Shaping a nanobody to fit a bacterial ArsR-type protein

The surface this nanobody covers is mostly helical and largely hydrophobic. It belongs to a bacterial HTH arsR-type domain-containing protein, and brings together helices from both ends of the chain and a short loop.

Target sequence: MPPRTYHHPDTDEIAIPRVLFALSEPLRLNMVRMLAEQGETDSIDLGPELPRSTLTHHTSLLRESGVVFVRAEGRKCMIRLREDDLEARFPGLLGTVLTGYESAADDRGEADA

Starting nanobody (VHH): QWQLVESGGGLVQAGGSLRLSCTASGFTSGIPVMGWYRQTAGNEREWVAFILSNGNTFYADSVKGRFTISRDNAKNTVYLQMNSLKPEDTAVYYCAALAPKSRGSPGLHLYWGQGTPVTVSS

Structure prediction before any mutation:
Amino acid sequence: MPPRTYHHPDTDEIAIPRVLFALSEPLRLNMVRMLAEQGETDSIDLGPELPRSTLTHHTSLLRESGVVFVRAEGRKCMIRLREDDLEARFPGLLGTVLTGYESAADDRGEADA
Amino acid sequence: QWQLVESGGGLVQAGGSLRLSCTASGFTSGIPVMGWYRQTAGNEREWVAFILSNGNTFYADSVKGRFTISRDNAKNTVYLQMNSLKPEDTAVYYCAALAPKSRGSPGLHLYWGQGTPVTVSS
Repeated sequence: MPPRTYHHPDTDEIAIPRVLFALSEPLRLNMVRMLAEQGETDSIDLGPELPRSTLTHHTSLLRESGVVFVRAEGRKCMIRLREDDLEARFPGLLGTVLTGYESAADDRGEADA
Repeated sequence: QWQLVESGGGLVQAGGSLRLSCTASGFTSGIPVMGWYRQTAGNEREWVAFILSNGNTFYADSVKGRFTISRDNAKNTVYLQMNSLKPEDTAVYYCAALAPKSRGSPGLHLYWGQGTPVTVSS
């Protein structure tokens, strides 16, 4: 039986259209927000009310896009953001998307750029 | 009731320039990402450039140094200045926006315009 390993794109293979598609689904965007707040997390805790096949579908899309890194830890599937890789490749993208329409607060009016 | 309306396409000689515009309307909140894709006959759409609401820009390798994307957030309008055009830039250019589906929704969706054709003759 082969070991559980996950394919991840190298940082230079990460493509902005695939990242944006991965972040366009509300469930996946919420998973990314959770990972940004709490760090590496067991996949079942990212979607505890989701069917397993739905959870796997969404986490696979995040992995294949390069947004997350997935590793096996015994029977667990541990997931973390590839924050540094995304920032190196696309400065400001993850932060802008995560705070996009919710950044309607007055701080956008500040005169420092 | 959202809308993305492209303009500025046309016929141009190789080495020439065109400026595309796309105006977004009917979106109830800010638009974090706007940009352009292009499509040639028989092929899938190819990403060209994106610009974030904070002003950061990203380009496909094939257009770096020749194309410049900019946006006017007050008008919800994105521009693509295309210089040093080549015959291989011939395509239908589609405006794209990544924006919330509805007010208060955490989700973002990718929206498309109808396209504006660009032809670069040699």

Residues are numbered sequentially along each chain, without an antibody scheme. At the start, the binder's framework residues Tyr37 and Trp47 rest on target Pro17. CDR1 meets target Leu20, CDR2 covers target Ile16 and the loop from Phe90 to Gly92, and CDR3 reaches target Leu29 and Val97.

All structures and binding changes here are computed rather than measured. Each candidate is built from, and compared with, the best design so far, called the parent sequence.

1. Q: Would F50W with N56S make the binder better? A: Probably not; it looks far worse. In the parent, CDR2's Phe50 sits against target Ile16 and Leu20, while binder Asn56 hydrogen-bonds to the backbone of target Pro91. The candidate has no reliable pose. Tryptophan may be too bulky, or serine too short to keep the bond.

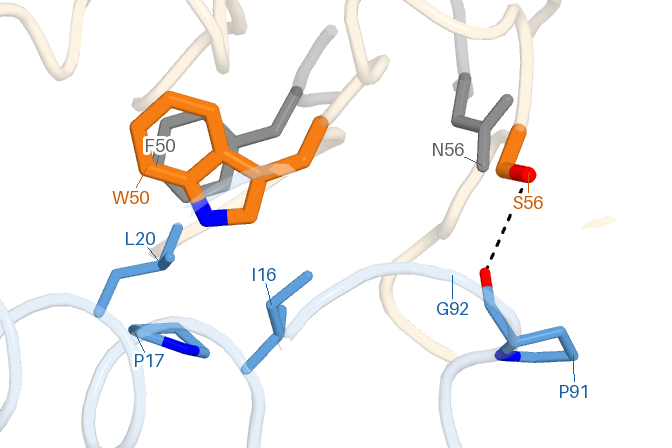
F50W and N56S near target Ile16, Leu20 and Pro91, with old side chains gray, new ones orange and target residues blue. These views use one predicted model apiece and draw its polar contacts as dashes; the discussion ignores those that don't recur across predictions.

2. Q: Would P32L leave the nanobody binding any differently from the parent sequence? A: No, predicted binding is essentially the same. CDR1's Pro32 only grazes target Thr96 and Gly100. Leucine settles onto Gly100, but binder Leu52 loses its contact with target Thr96, so gain and loss may cancel. The parent stays.

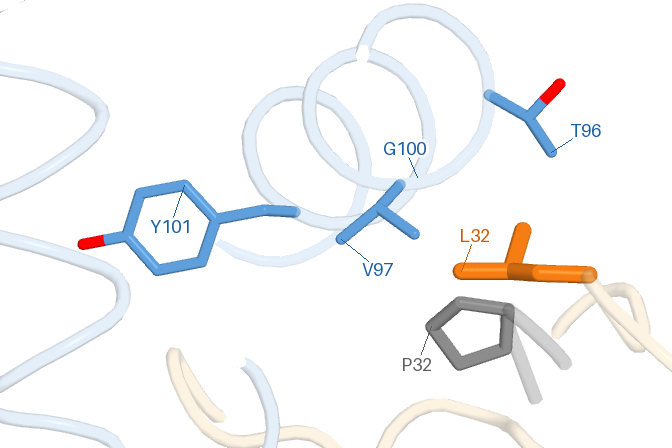
P32L beside target Thr96, Val97, Gly100 and Tyr101.

3. Q: What do S29I, P32R, F58K and S105D do to the strength of the complex? A: They are predicted to weaken it greatly. No dependable pose emerges. Of the original residues, only CDR2's Phe58 is well packed, against target Ile16, Phe90 and Pro91. A charged lysine plausibly suits that oily patch poorly, though the other mutations could contribute.

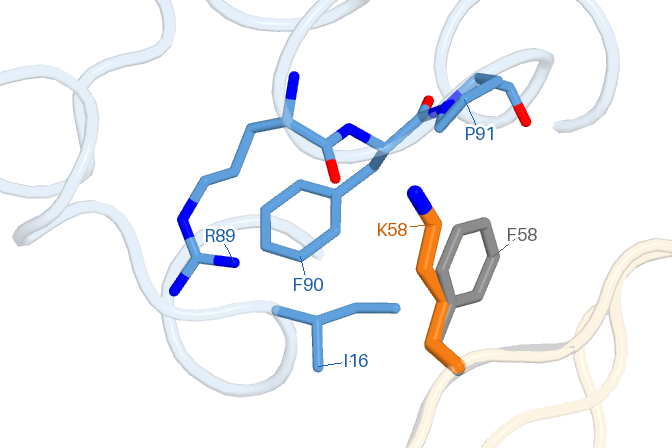
F58K laid onto the parent's pose, near target Ile16, Arg89, Phe90 and Pro91.

4. Q: Do L98F and P106T make the association less stable? A: No, it is predicted to become more stable. CDR3's Leu98 barely reaches target Leu20, Ser24 and Val97, whereas phenylalanine packs against these and Leu23. Binder position 106 makes only glancing contacts before and after. The larger ring probably fills a hydrophobic gap, although neither mutation is tested alone. Both enter the parent sequence.

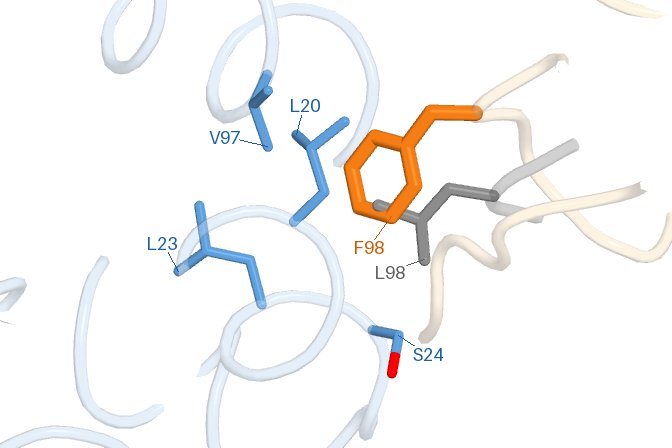
L98F among target Leu20, Leu23, Ser24 and Val97.

5. Q: What happens to binding in the R103M candidate? A: It is expected to stay put. CDR3's Arg103 lies against target Asp107 and Ala111 and forms a salt bridge with Glu110, while methionine makes no lasting contact. Perhaps the bridge is worth little because water competes for the charges. Arg103 stays.

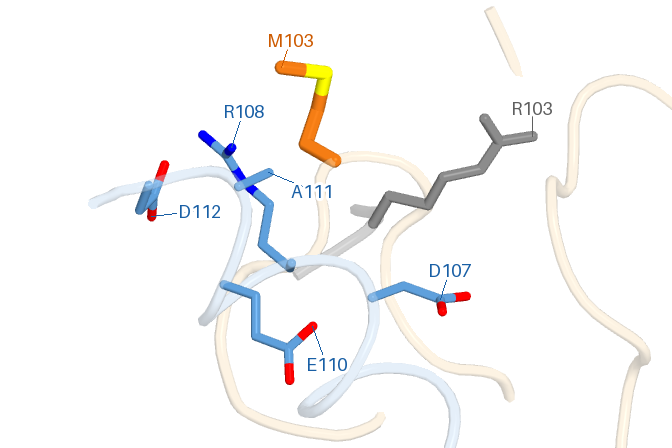
R103M near target Asp107, Glu110 and Ala111.

6. Q: Would P32F, L52D, S105G and H109Y improve the binder? A: Probably not; it looks much worse. In the parent, binder Pro32 rests on target Thr96, and CDR2's Leu52 covers target Gly92, Leu93 and Thr96. The two CDR3 positions hardly touch the target. The candidate cannot be placed reliably, but the cost of burying aspartate's charge is one likely factor.

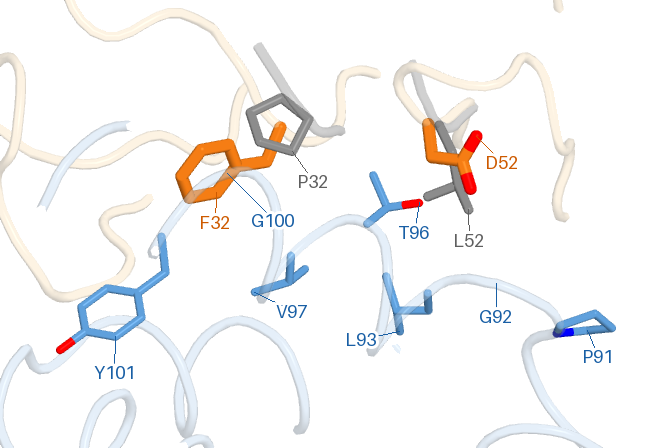
L52D and P32F laid onto the parent's pose, near target Gly92, Leu93, Thr96 and Gly100.

7. Q: Would P32L make the current parent sequence bind any differently? A: Yes, it is predicted to bind more strongly. The side chain trades target Thr96 for Gly100, where the absence of a side chain leaves room on the helix. Binder Leu108 gains a backbone-to-backbone hydrogen bond with target Ser24 but leaves Val97, and binder Phe98 leaves target Leu23. This mutation is neutral in candidate 2, so its value seems to depend on the altered CDR3. Leu32 is carried forward.

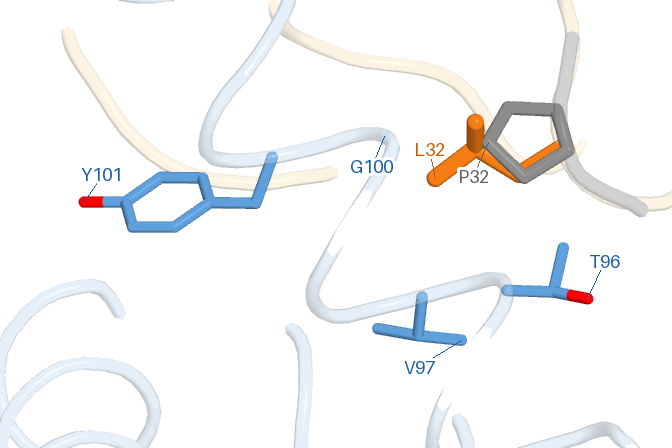
P32L with target Thr96, Val97, Gly100 and Tyr101.

8. Q: What do F50W and N56D do to the strength of the complex? A: They weaken the modelled complex severely. As in candidate 1, no trustworthy pose remains. The shared tryptophan may crowd target Ile16 and Leu20, but both candidates also replace binder Asn56, and aspartate cannot donate its hydrogen bond to target Pro91.

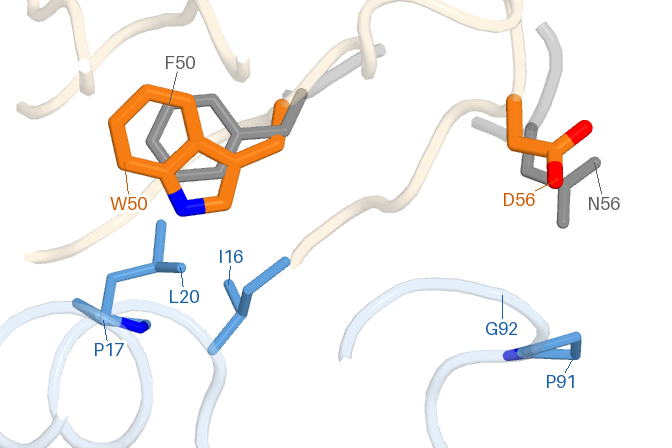
F50W and N56D near target Ile16, Leu20 and Pro91.

9. Q: Do F50M and S53N make the association less stable? A: No, computed stability is about the same. Binder Met50 still meets target Ile16 and exchanges Leu20 for Leu93, suggesting that a flexible hydrophobic chain can stand in for the ring. Binder position 53 only skims target Thr96 either way. Neither mutation is kept.

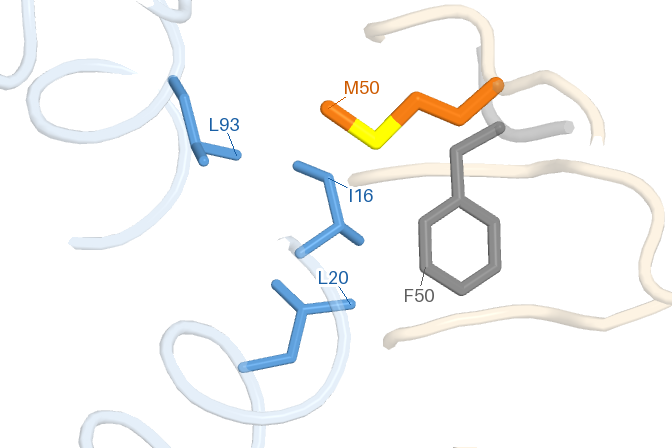
F50M beside target Ile16, Leu20 and Leu93.

10. Q: What happens to binding with S29I alone? A: It is predicted to fall sharply. CDR1's Ser29 brushes target Ala104 and Asp107, while isoleucine finds no stable contact and the pose shifts. Binder Leu32 comes off target Gly100, although binder Ile31 gains target Ala104 and binder Arg103 gains target Gly109. Isoleucine branches close to the backbone and may distort the loop.

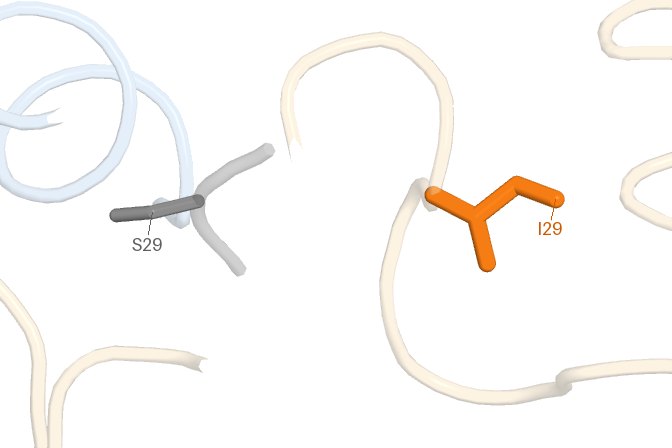
S29I with the old binder laid onto the new pose and no target residue close enough to draw.

11. Q: Would L52D with F98L make a better binder? A: Probably not; the prediction is far worse. There is no convincing pose to inspect. Aspartate brings charge to where binder Leu52 meets target Gly92 and Leu93, while F98L removes the ring lying on target Leu20, Ser24 and Val97. Either could undermine the packing.

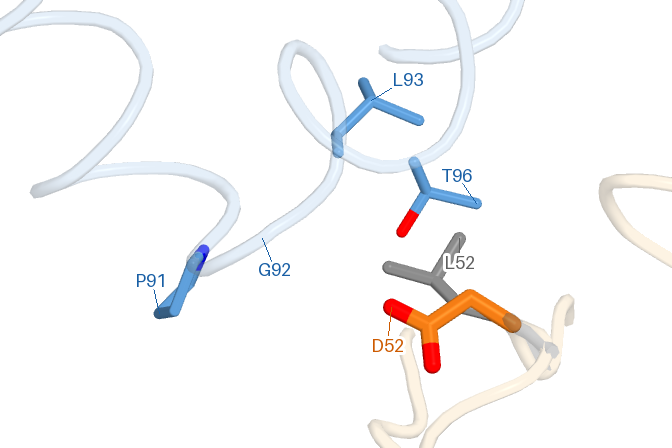
L52D laid onto the parent's pose, near target Pro91, Gly92, Leu93 and Thr96.

12. Q: Would S29F, S53I, S105Q and H109Q change how the nanobody binds? A: Yes, it is expected to bind more strongly. Binder Phe29 lies against target Ala104 and Asp107, which serine only brushes, so a flat ring may fit where isoleucine does not. The other mutated positions show unchanged contacts, including the backbone hydrogen bond from binder position 105 to target Arg108. Binder Phe50 loses target Leu20. Phe29 is a plausible but unproven cause, and all four mutations join the parent sequence.

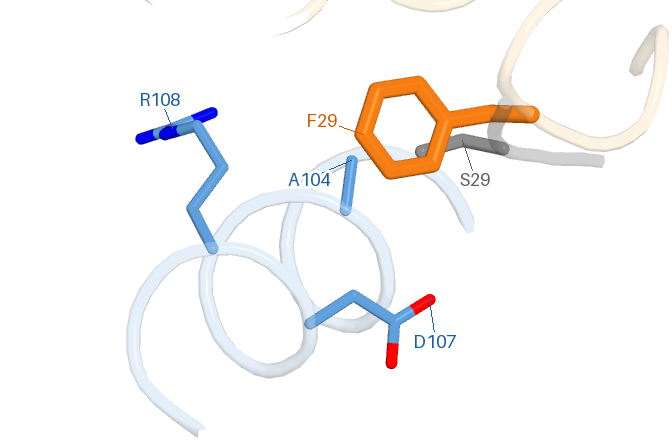
S29F beside target Ala104, Asp107 and Arg108.

13. Q: What do L32V, I53L, N56F and F58M do to the strength of the complex? A: They are predicted to weaken it greatly. Binder Phe56 touches target Pro91 without the hydrogen bond, and binder Met58 keeps target Ile16 and Phe90 but loses Pro91. Binder Val32 sits on target Thr96 and Val97 instead of Gly100, while binder position 53 stays peripheral. A looser hold on the target's loop may be part of the cost.

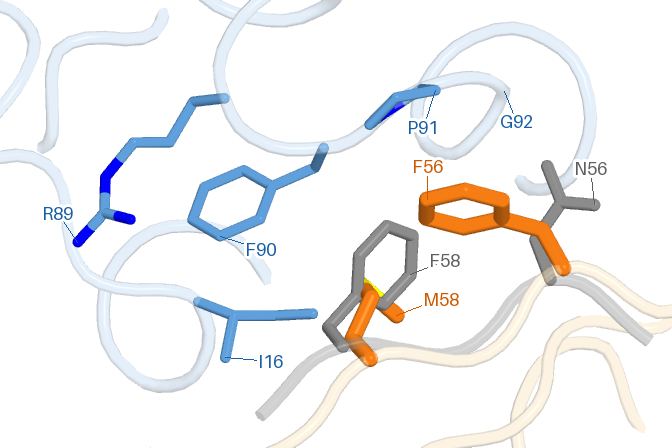
F58M and N56F near target Ile16, Phe90 and Pro91.

14. Q: Do F29S, I53D, F98L and T106P make the association less stable? A: Yes, modelled stability drops steeply. Binder Ser29 merely grazes target Ala104, and binder Leu98 keeps only target Leu20. Contacts at binder positions 53 and 106 are unchanged. Losing both rings probably outweighs the packing gained elsewhere, though the added charge could also matter.

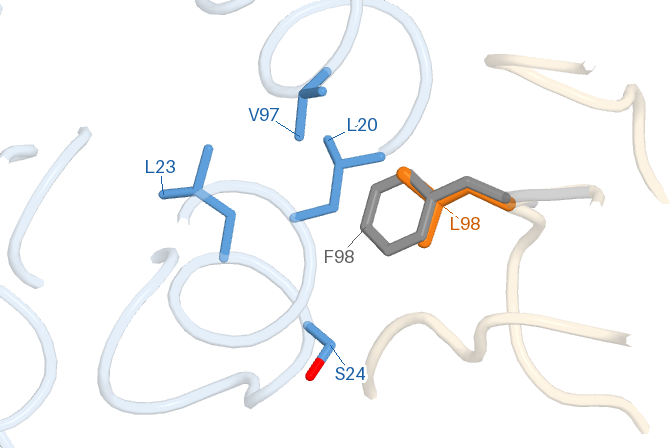
F98L among target Leu20, Leu23, Ser24 and Val97.

15. Q: What happens to binding with L32K and F58V? A: It is expected to go far down. With no reliable pose, the parent offers the only clues. Lysine puts a charge where binder Leu32 meets target Gly100, and valine may be too small to span target Ile16, Phe90 and Pro91.

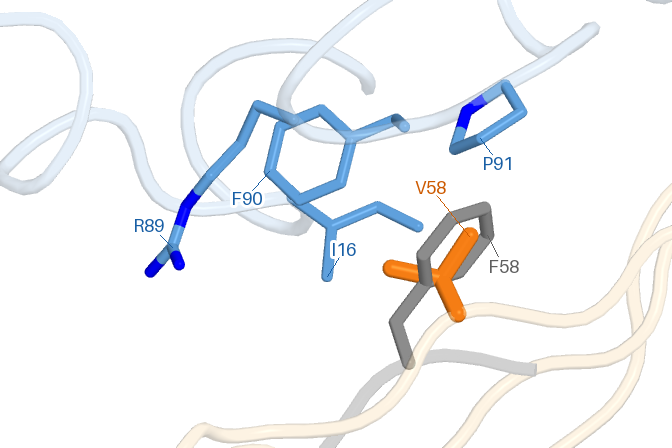
F58V laid onto the parent's pose, near target Ile16, Arg89, Phe90 and Pro91.

16. Q: Would L32Y, F98E, T106V and G107Y make the binder better? A: Probably not; it looks far worse. No credible pose is found. Glutamate seems ill suited to replace binder Phe98 against target Leu20 and Val97, and the tyrosines may crowd the surface near target Gly100 and Pro26. The individual effects cannot be separated.

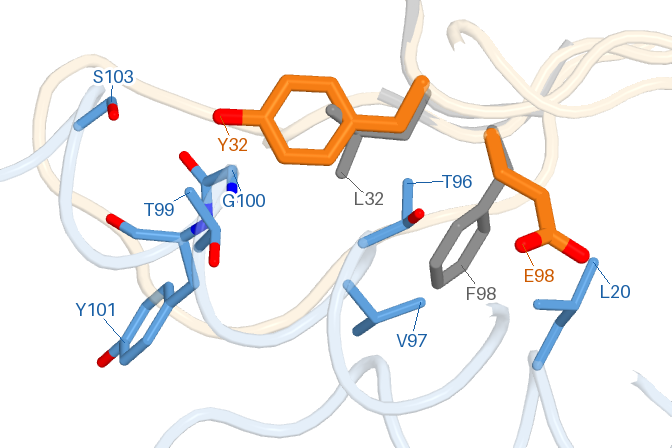
F98E and L32Y laid onto the parent's pose, near target Leu20, Val97, Gly100 and Tyr101.

Candidate 12 is the best overall, and is predicted to be far better than the start, with a confidently modelled interface. It carries S29F, P32L, S53I, L98F, S105Q, P106T and H109Q.

Final sequence: QWQLVESGGGLVQAGGSLRLSCTASGFTFGILVMGWYRQTAGNEREWVAFILINGNTFYADSVKGRFTISRDNAKNTVYLQMNSLKPEDTAVYYCAAFAPKSRGQTGLQLYWGQGTPVTVSS

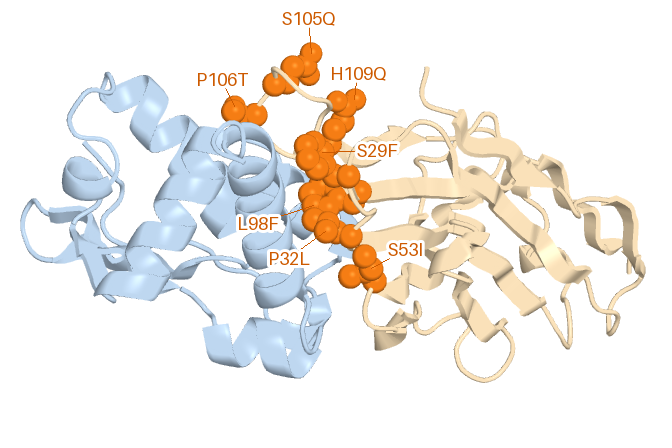
The final complex, with the target pale blue, the binder pale orange and side chains that differ from the start as orange spheres.

What does this target want from a binder? The predictions favor broad hydrophobic coverage with well-fitted side chains. That means aromatic rings at binder position 98, over target Leu20, Ser24 and Val97, and at binder position 58, over target Ile16, Phe90 and Pro91. Another ring seems useful at binder position 29, against target Ala104 and Asp107. Leucine suits binder position 52, on target Gly92 and Leu93, and, given the revised CDR3, binder position 32, on target Gly100.

The favored design also keeps hydrogen bonds to the target's backbone, from binder Asn56 to Pro91 and from binder Leu108 to Ser24. Framework Tyr37 and Trp47 still cover target Pro17, though neither is varied. Binder position 50 accepts phenylalanine or methionine, and the salt bridge from binder Arg103 looks dispensable.

The predictions argue against isoleucine at binder position 29. More tentatively, since these mutations come in groups, they disfavor charges at binder positions 32, 52, 58 and 98, smaller replacements for the rings at 29, 58 and 98, tryptophan at 50, and giving up Asn56.